Mutations at the interface of a nanobody with a NIPSNAP domain-containing protein

A glutamate on one helix of the target, a NIPSNAP domain-containing protein from Chloroflexota, lies against the nanobody's CDR2 loop and hydrogen-bonds to its backbone. All structures and binding outcomes described here are computed, and none is measured.

Target sequence: MAILQRRIFYGKVGKGAELIEHVRRMDAIMTDHGVVNSMKVLSDFNSGRTDRTDRIVVEFRYDSLSDMESVETQMLTEPGSQKDFDEFVAGLGELIHHSEVEHWRLHS

Starting nanobody: QVQLVESGGGLVQAGGSLRLSCAASGRPFSDYVMGWFRQAPGKERDIVAAIARILGITYYADSVKGRFTISRDNAKNTVYLQMNSLKPEDTAVYYCNALGPDFPDVGGAYSWGQGTQVTVSS

Computed backbone of the complex, before any changes:
Amino acid sequence: MAILQRRIFYGKVGKGAELIEHVRRMDAIMTDHGVVNSMKVLSDFNSGRTDRTDRIVVEFRYDSLSDMESVETQMLTEPGSQKDFDEFVAGLGELIHHSEVEHWRLHS
Amino acid sequence: QVQLVESGGGLVQAGGSLRLSCAASGRPFSDYVMGWFRQAPGKERDIVAAIARILGITYYADSVKGRFTISRDNAKNTVYLQMNSLKPEDTAVYYCNALGPDFPDVGGAYSWGQGTQVTVSS
């Protein structure tokens, strides 16, 4: 059963564009360490809501729970990946006030 | 942040065995991918073994495959490393490491223990 993972980053006021650029580093880090991924970056569009203008959603799709856990394990085990992700998370501290993660089963 | 405390290190003769334990607290243990790393003097930390959080899929570095076994007991919030057929090359400080499903709002993505010394004499 396919899994959709959503990572929701609540950007500080006016940081939406910087946050979009920053979250693309996640894809670059995964790619540099040989981790195949399906990352998509979403920003709020035409909602008319000021409390959502700096919110960025990053989506990953996995074909199965096993595939998701293989990727998560690879992010722990790949040489150099931990340093790169620690730097990424440090940069998030400048850009967001809150984040969430959601896991969804995709029913056929 | 999850807090990690390693134990079970010591001095052992080549060919012997040790079992390392890593106790977790502060956050639900079952949410974490768990791993063991080791660092010899003057070397970088290297991956030894890892275990996934839901299905328990395991990973082993080639240098320890067939000799070391990682396991977890979610009821006791503990991850283990059974080390058999120990060699002098296995001498290092062994660190427990955890990666959760979310990126924390403060601190790094990974949590580390303080380490436990393993010394294998020839």

Numbering runs sequentially along each chain, without an antibody scheme. The glutamate is target Glu69. Nearby, binder Arg53 forms a salt bridge with target Glu72, while CDR3 reaches a largely hydrophobic surface including target Met75, Leu76, Phe85 and Val89. Each candidate is built from, and compared with, the best design so far, called the template. Mutated residues always belong to the binder, and their contact partners to the target.

(1) Leu99Tyr+Tyr110Phe alters CDR3, where Leu99 rests on Met75 and Leu76, and Tyr110 hydrogen-bonds to the Met75 backbone while lying against Gln82 and Phe85. In the prediction, the pair renders the binder less sticky. Tyr99 additionally reaches Glu72, but Phe110, lacking a hydroxyl, loses the hydrogen bond and trades Phe85 for Leu76, a possible cost.

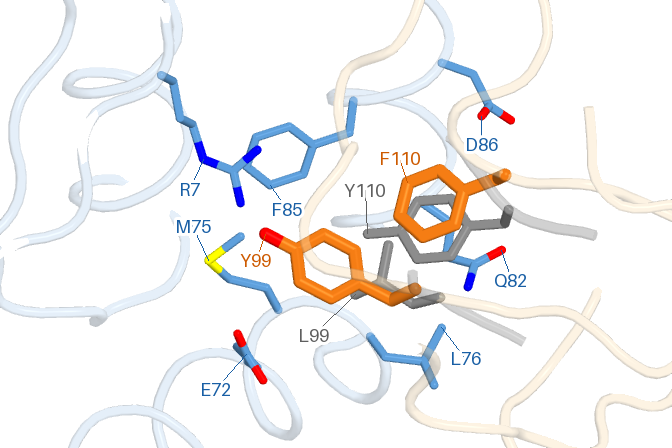
Leu99Tyr and Tyr110Phe near target Glu72, Met75, Leu76 and Gln82, with old side chains gray, new ones orange and target residues blue. In every panel, a dashed line is a polar contact in that particular model; only those that persist from model to model count as bonds in the text.

(2) Asp102Tyr+Tyr110Ile replaces the same tyrosine and a CDR3 aspartate that grazes Arg7 and Val101. According to the prediction, the variant binds worse than the template. Tyr102 settles on Val101, but Ile110 finds no steady partner, and binder Asn97 loses its hydrogen bond to Gln82. Isoleucine may be too short to replace the ring.

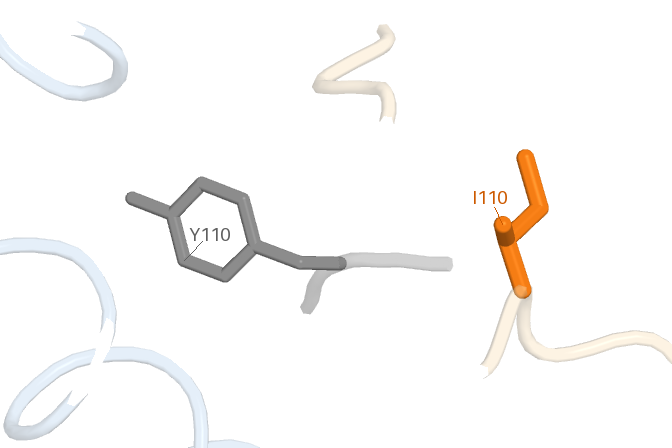
Tyr110Ile, with the old binder laid onto the new pose.

(3) Leu55Ile+Tyr110Phe changes Tyr110 and a CDR2 leucine that contacts Leu65, Ser66 and Glu69. The variant is a weaker predicted binder than the template. Ile55 keeps those partners, whereas Phe110 again gives up the Met75 bond and Phe85, the more visible loss.

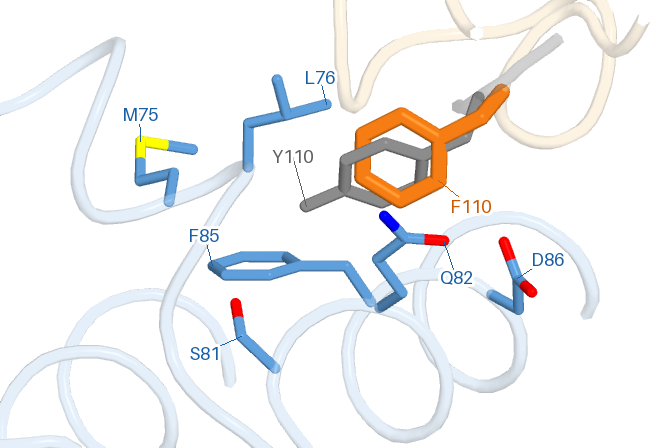
Tyr110Phe near target Met75, Leu76, Gln82 and Phe85.

(4) Phe103Tyr+Tyr110Ser replaces both aromatic contacts of CDR3; Phe103 nestles among Arg7, Phe9, Met26, Phe85, Phe88 and Val89. The variant is dropped, with poorer predicted binding. Both new residues hydrogen-bond to Asp86, and Tyr103 keeps Phe85 but leaves the other hydrophobic partners. Polar bonds apparently repay the lost burial poorly.

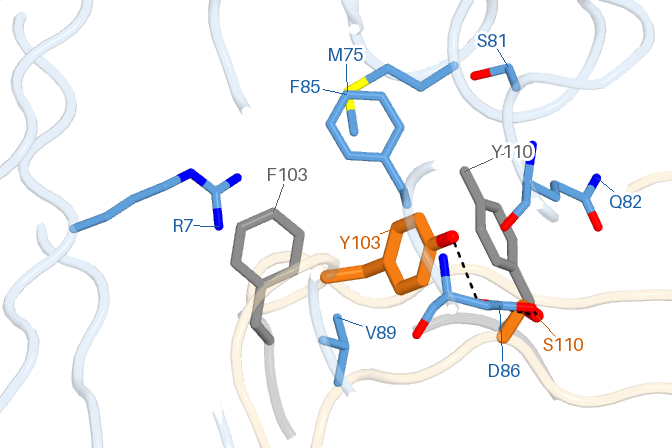
Phe103Tyr and Tyr110Ser near target Arg7, Gln82, Phe85 and Asp86.

(5) Ala52Tyr+Ile54Lys+Tyr59Asn+Ala109Met alters CDR2 contacts with Glu69 (Ala52, Ile54), Leu65 (Ile54) and Thr77 (Tyr59), plus a CDR3 residue whose backbone bonds to Asp86. The variant is expected to fall far short of the template. No reliable pose emerges, so crowding at position 52 and charge beside Leu65 are only possible causes.

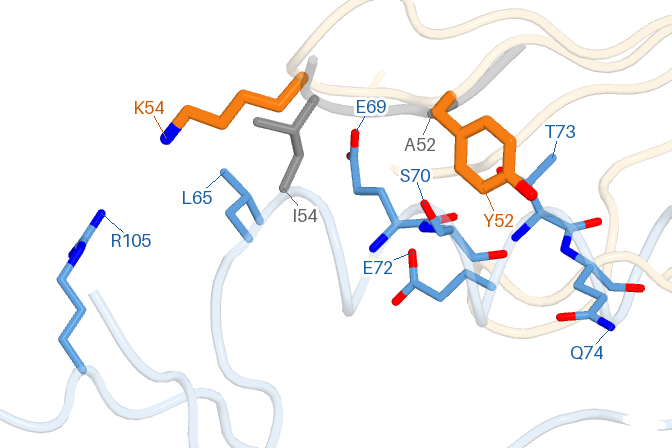
Ala52Tyr and Ile54Lys, laid onto the earlier pose, near target Leu65, Glu69 and Thr73.

(6) Gly35Leu+Arg53Lys+Leu55Tyr+Asp105Glu changes a CDR1 glycine skirting Leu76, the arginine paired with Glu72, the leucine on Leu65, and a CDR3 aspartate without steady contacts. When these are modeled, the complex is greatly destabilized. The binder cannot be placed confidently, and no single mutation can be blamed.

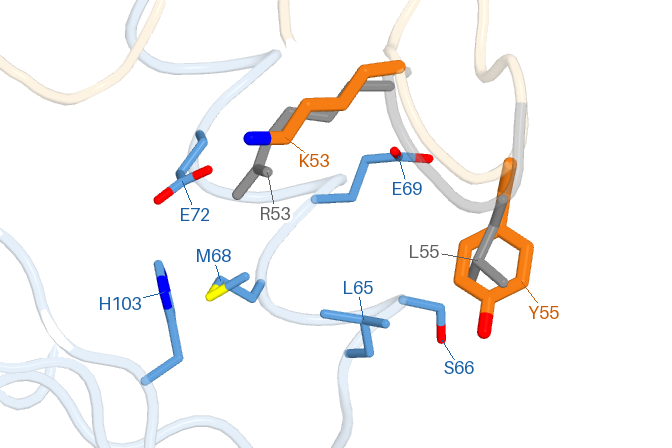
Arg53Lys and Leu55Tyr near target Leu65, Glu69 and Glu72.

(7) Ala50Val+Leu55Asn alters Leu55, against Leu65, Ser66 and Glu69, and a CDR2 alanine just within reach of Thr73, Leu76 and Thr77. The pair renders the binder far less sticky in the prediction. The pose is again uncertain; asparagine may cover Leu65 poorly, or valine may crowd the interface.

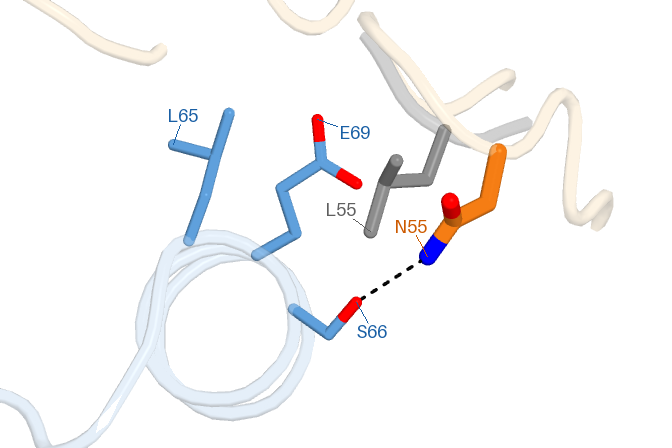
Leu55Asn near target Leu65, Ser66 and Glu69.

(8) Leu55Phe+Pro101Ile replaces that leucine and a CDR3 proline whose backbone bonds to Arg7. The variant is predicted to bind worse than the template. Phe55 preserves the leucine's contacts, but Ile101 loses the bond, suggesting that proline's rigidity helps position the loop.

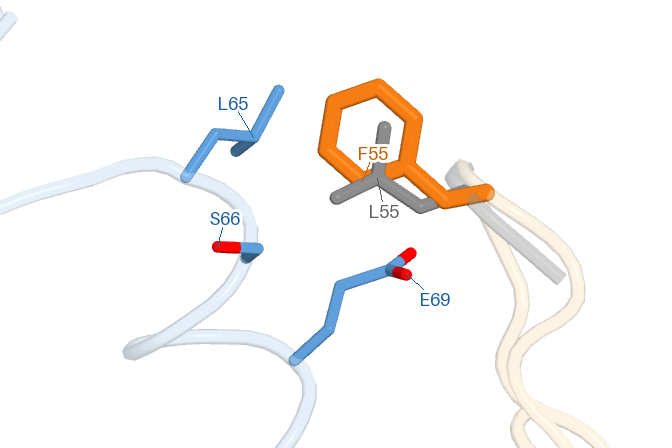
Leu55Phe beside target Leu65, Ser66 and Glu69.

(9) Asp102Glu+Tyr110Trp enlarges the acid near Arg7 and Val101 and the ring bonded to Met75. The variant is a much weaker predicted binder than the template. Glu102 remains peripheral, Trp110 holds no steady contact, and binder Asn97 releases Gln82. The indole may be too large for this space.

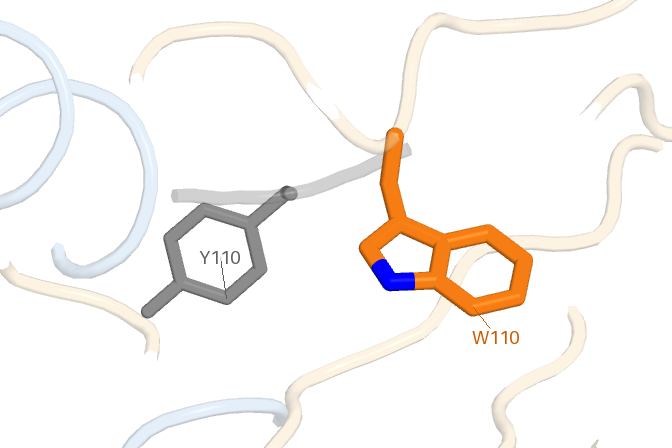
Tyr110Trp, with the old binder superposed on the new pose.

(10) Asp102Asn+Gly108Asn changes marginal CDR3 residues, near Arg7 and Val101 and near Asp86 and Val89 respectively. The variant is dropped, as computed binding declines. Neither asparagine gains a firm contact, while binder Asn97 and Tyr110 lose their hydrogen bonds to Gln82 and Met75, suggesting a shifted loop.

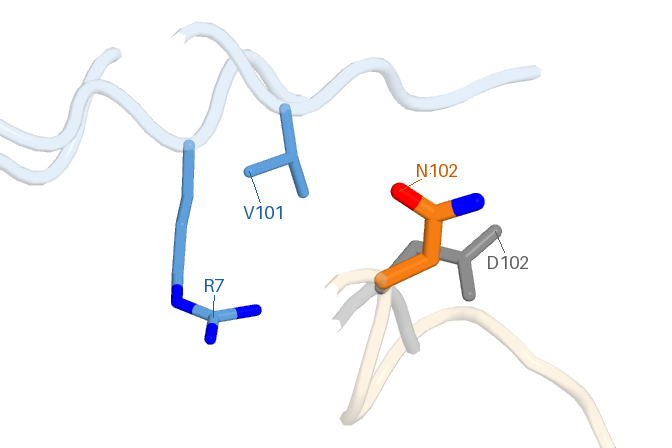
Asp102Asn near target Arg7 and Val101.

(11) Ala52Gly+Ile57Lys+Val106Leu+Gly108Ser spans CDR2 and CDR3: Ala52 touches Glu69, Ile57 touches Ser66, Val106 has no steady partner, and Gly108 skirts Asp86 and Val89. The variant is expected to surpass the template, and replaces it. Lys57 hydrogen-bonds to Ser66 and Ser70, the backbone at binder positions 56 and 57 engages Glu69, and Ser108 bonds to Asp86. Glycine may let CDR2 sit closer, although the credit cannot be divided.

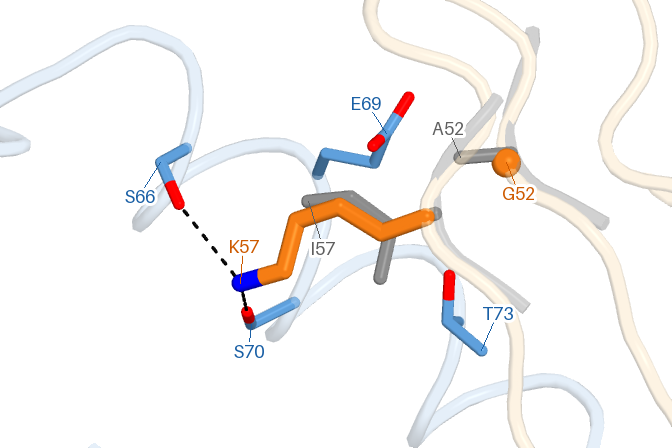
Ala52Gly and Ile57Lys near target Ser66, Glu69, Ser70 and Thr73.

(12) Met34Ile+Tyr110Phe alters a CDR1 methionine grazing Leu76 and the tyrosine, which now touches Asp86 as well as Met75, Gln82 and Phe85. The modeled complex is destabilized. Ile34 stays marginal, and Phe110 gains Leu76 and a backbone bond to Asp86. It and binder Leu99 both lose Met75, which may outweigh those gains.

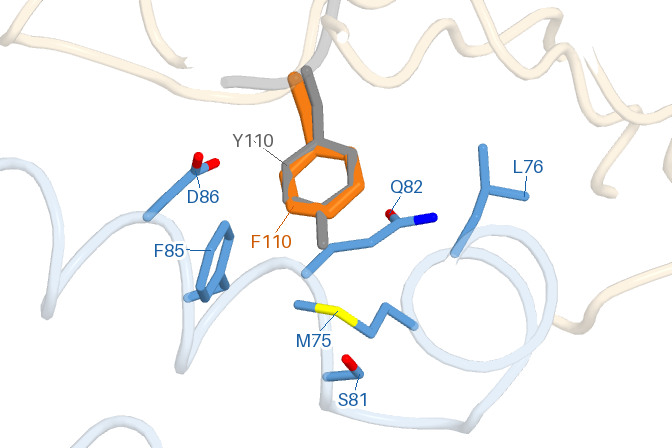
Tyr110Phe near target Met75, Leu76, Phe85 and Asp86.

(13) Ala109Pro+Tyr110Phe changes that tyrosine and its neighbor, which now rests on Phe85. The pair renders the binder stickier in the prediction and enters the template. Pro109 meets Val89, and Phe110 lies against Met75, Leu76 and Gln82. The hydroxyl is thus dispensable here, perhaps because the ring itself now covers Met75.

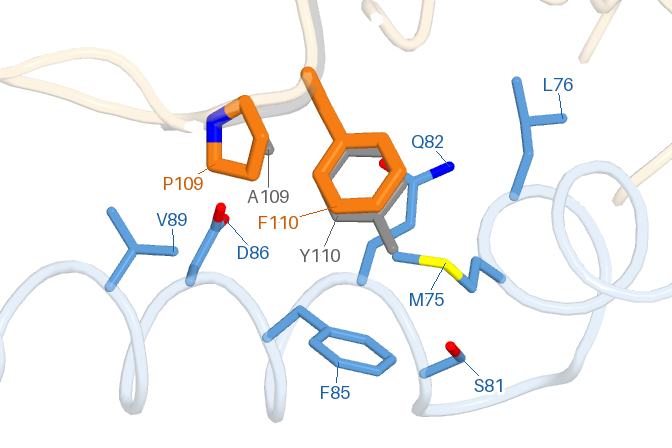
Ala109Pro and Tyr110Phe near target Met75, Leu76, Gln82 and Val89.

(14) Gly100Asp+Pro104Arg introduces charges in CDR3, where Gly100 has no steady partner and Pro104 only brushes Val89. According to the prediction, the variant binds better, and it becomes the template. Neither new residue holds a target contact, and binder Asp102 even approaches the like-charged Glu72. The contacts do not explain the gain.

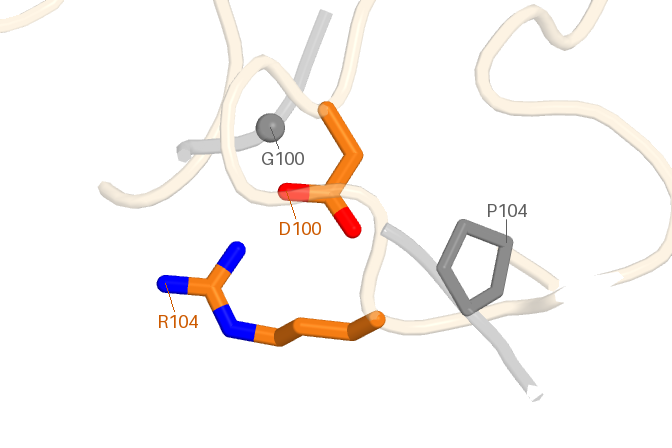
Gly100Asp and Pro104Arg, with no target residue close enough to draw.

(15) Gly52Leu+Ser108Gly replaces the glycine near Glu69 and Thr73 and the serine bonded to Asp86. The variant is a weaker predicted binder than the template. Leu52 presses on Glu69 and Thr73, but binder Arg53 and Gly56 lose their backbone bonds to Glu69, as though bulk props CDR2 away. The Asp86 bond also disappears.

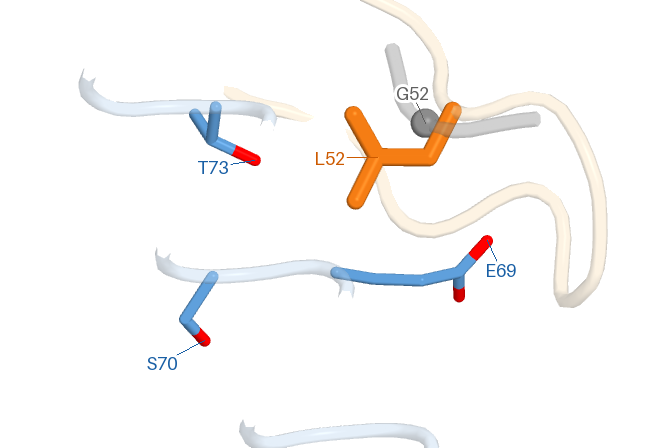
Gly52Leu near target Glu69, Ser70 and Thr73.

(16) Lys57Leu+Leu99Tyr replaces the lysine bonded to Ser66 and Ser70 and the leucine on Met75 and Leu76. The prediction shows no real gain or loss, so the template stands. Leu57 forfeits the serine bonds but retains its packing and its backbone bond to Glu69, while Tyr99 adds Glu72. Both mutations may be tolerated, or their effects may cancel.

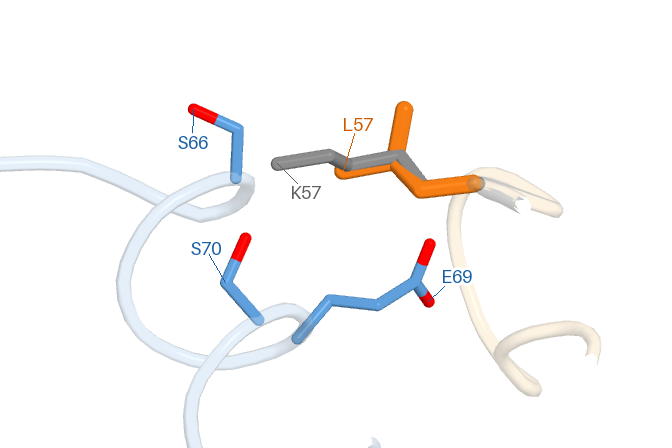
Lys57Leu near target Ser66, Glu69 and Ser70.

(17) Pro101Asp+Phe110His alters the proline, which bonds to Arg7 and now touches Glu72, and the ring now against Gln82, Phe85 and Asp86. The variant is expected to fall far short of the template. Without a dependable pose, repulsion between Asp101 and Glu72 and the greater polarity of histidine remain conjectures.

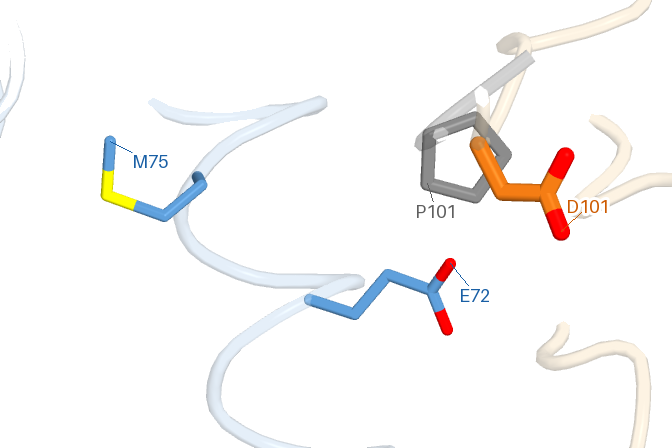
Pro101Asp near target Glu72 and Met75.

(18) Lys57Leu+Pro109Ala removes the lysine bonded to Ser66 and Ser70 and the proline on Val89. The modeled complex is essentially unaffected, and the template stands. Leu57 again keeps the Glu69 bond, Ala109 bonds to Asp86 through its backbone, and binder Phe110 regains Met75 and Leu76. Neither the lysine nor the proline appears indispensable.

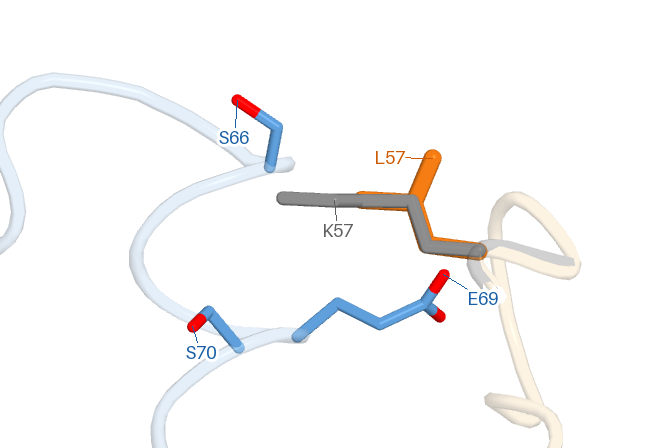
Lys57Leu beside target Ser66, Glu69 and Ser70.

The best design is candidate 14, carrying Ala52Gly+Ile57Lys+Gly100Asp+Pro104Arg+Val106Leu+Gly108Ser+Ala109Pro+Tyr110Phe. It has a confidently modeled interface and is predicted to bind far better than the starting nanobody.

Final sequence: QVQLVESGGGLVQAGGSLRLSCAASGRPFSDYVMGWFRQAPGKERDIVAAIGRILGKTYYADSVKGRFTISRDNAKNTVYLQMNSLKPEDTAVYYCNALDPDFRDLGSPFSWGQGTQVTVSS

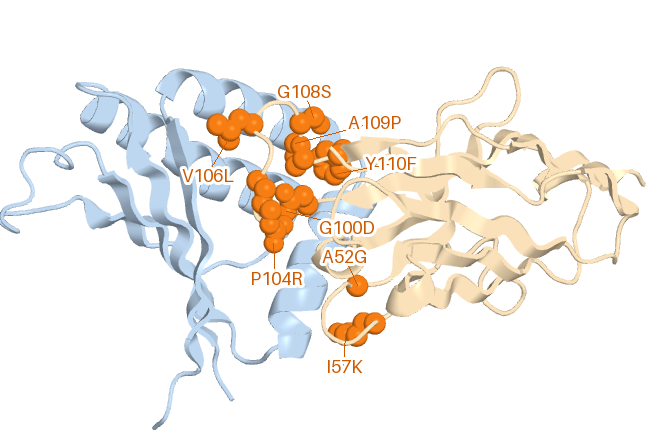
The whole final complex, with the target pale blue, the binder pale orange and side chains that differ from the start as orange spheres.

Since mutations are always tested in groups, preferences at single positions are inferences. In CDR2, the predictions favor a backbone drawn close around target Glu69, with a very small residue at binder position 52, Arg53 facing target Glu72, and aliphatic residues at 54 and 55 over target Leu65. Position 57 accepts lysine or leucine.

In CDR3, they favor leucine or tyrosine at 99 over target Met75 and Leu76, proline at 101, phenylalanine at 103 against target Phe85, Phe88 and Val89, and serine at 108 for target Asp86. Position 110 suits tyrosine or, depending on the surrounding sequence, phenylalanine. The predictions disfavor bulk at 52, polar replacements at 55 or 103, acid at 101, and small, aliphatic, histidine or tryptophan side chains at 110.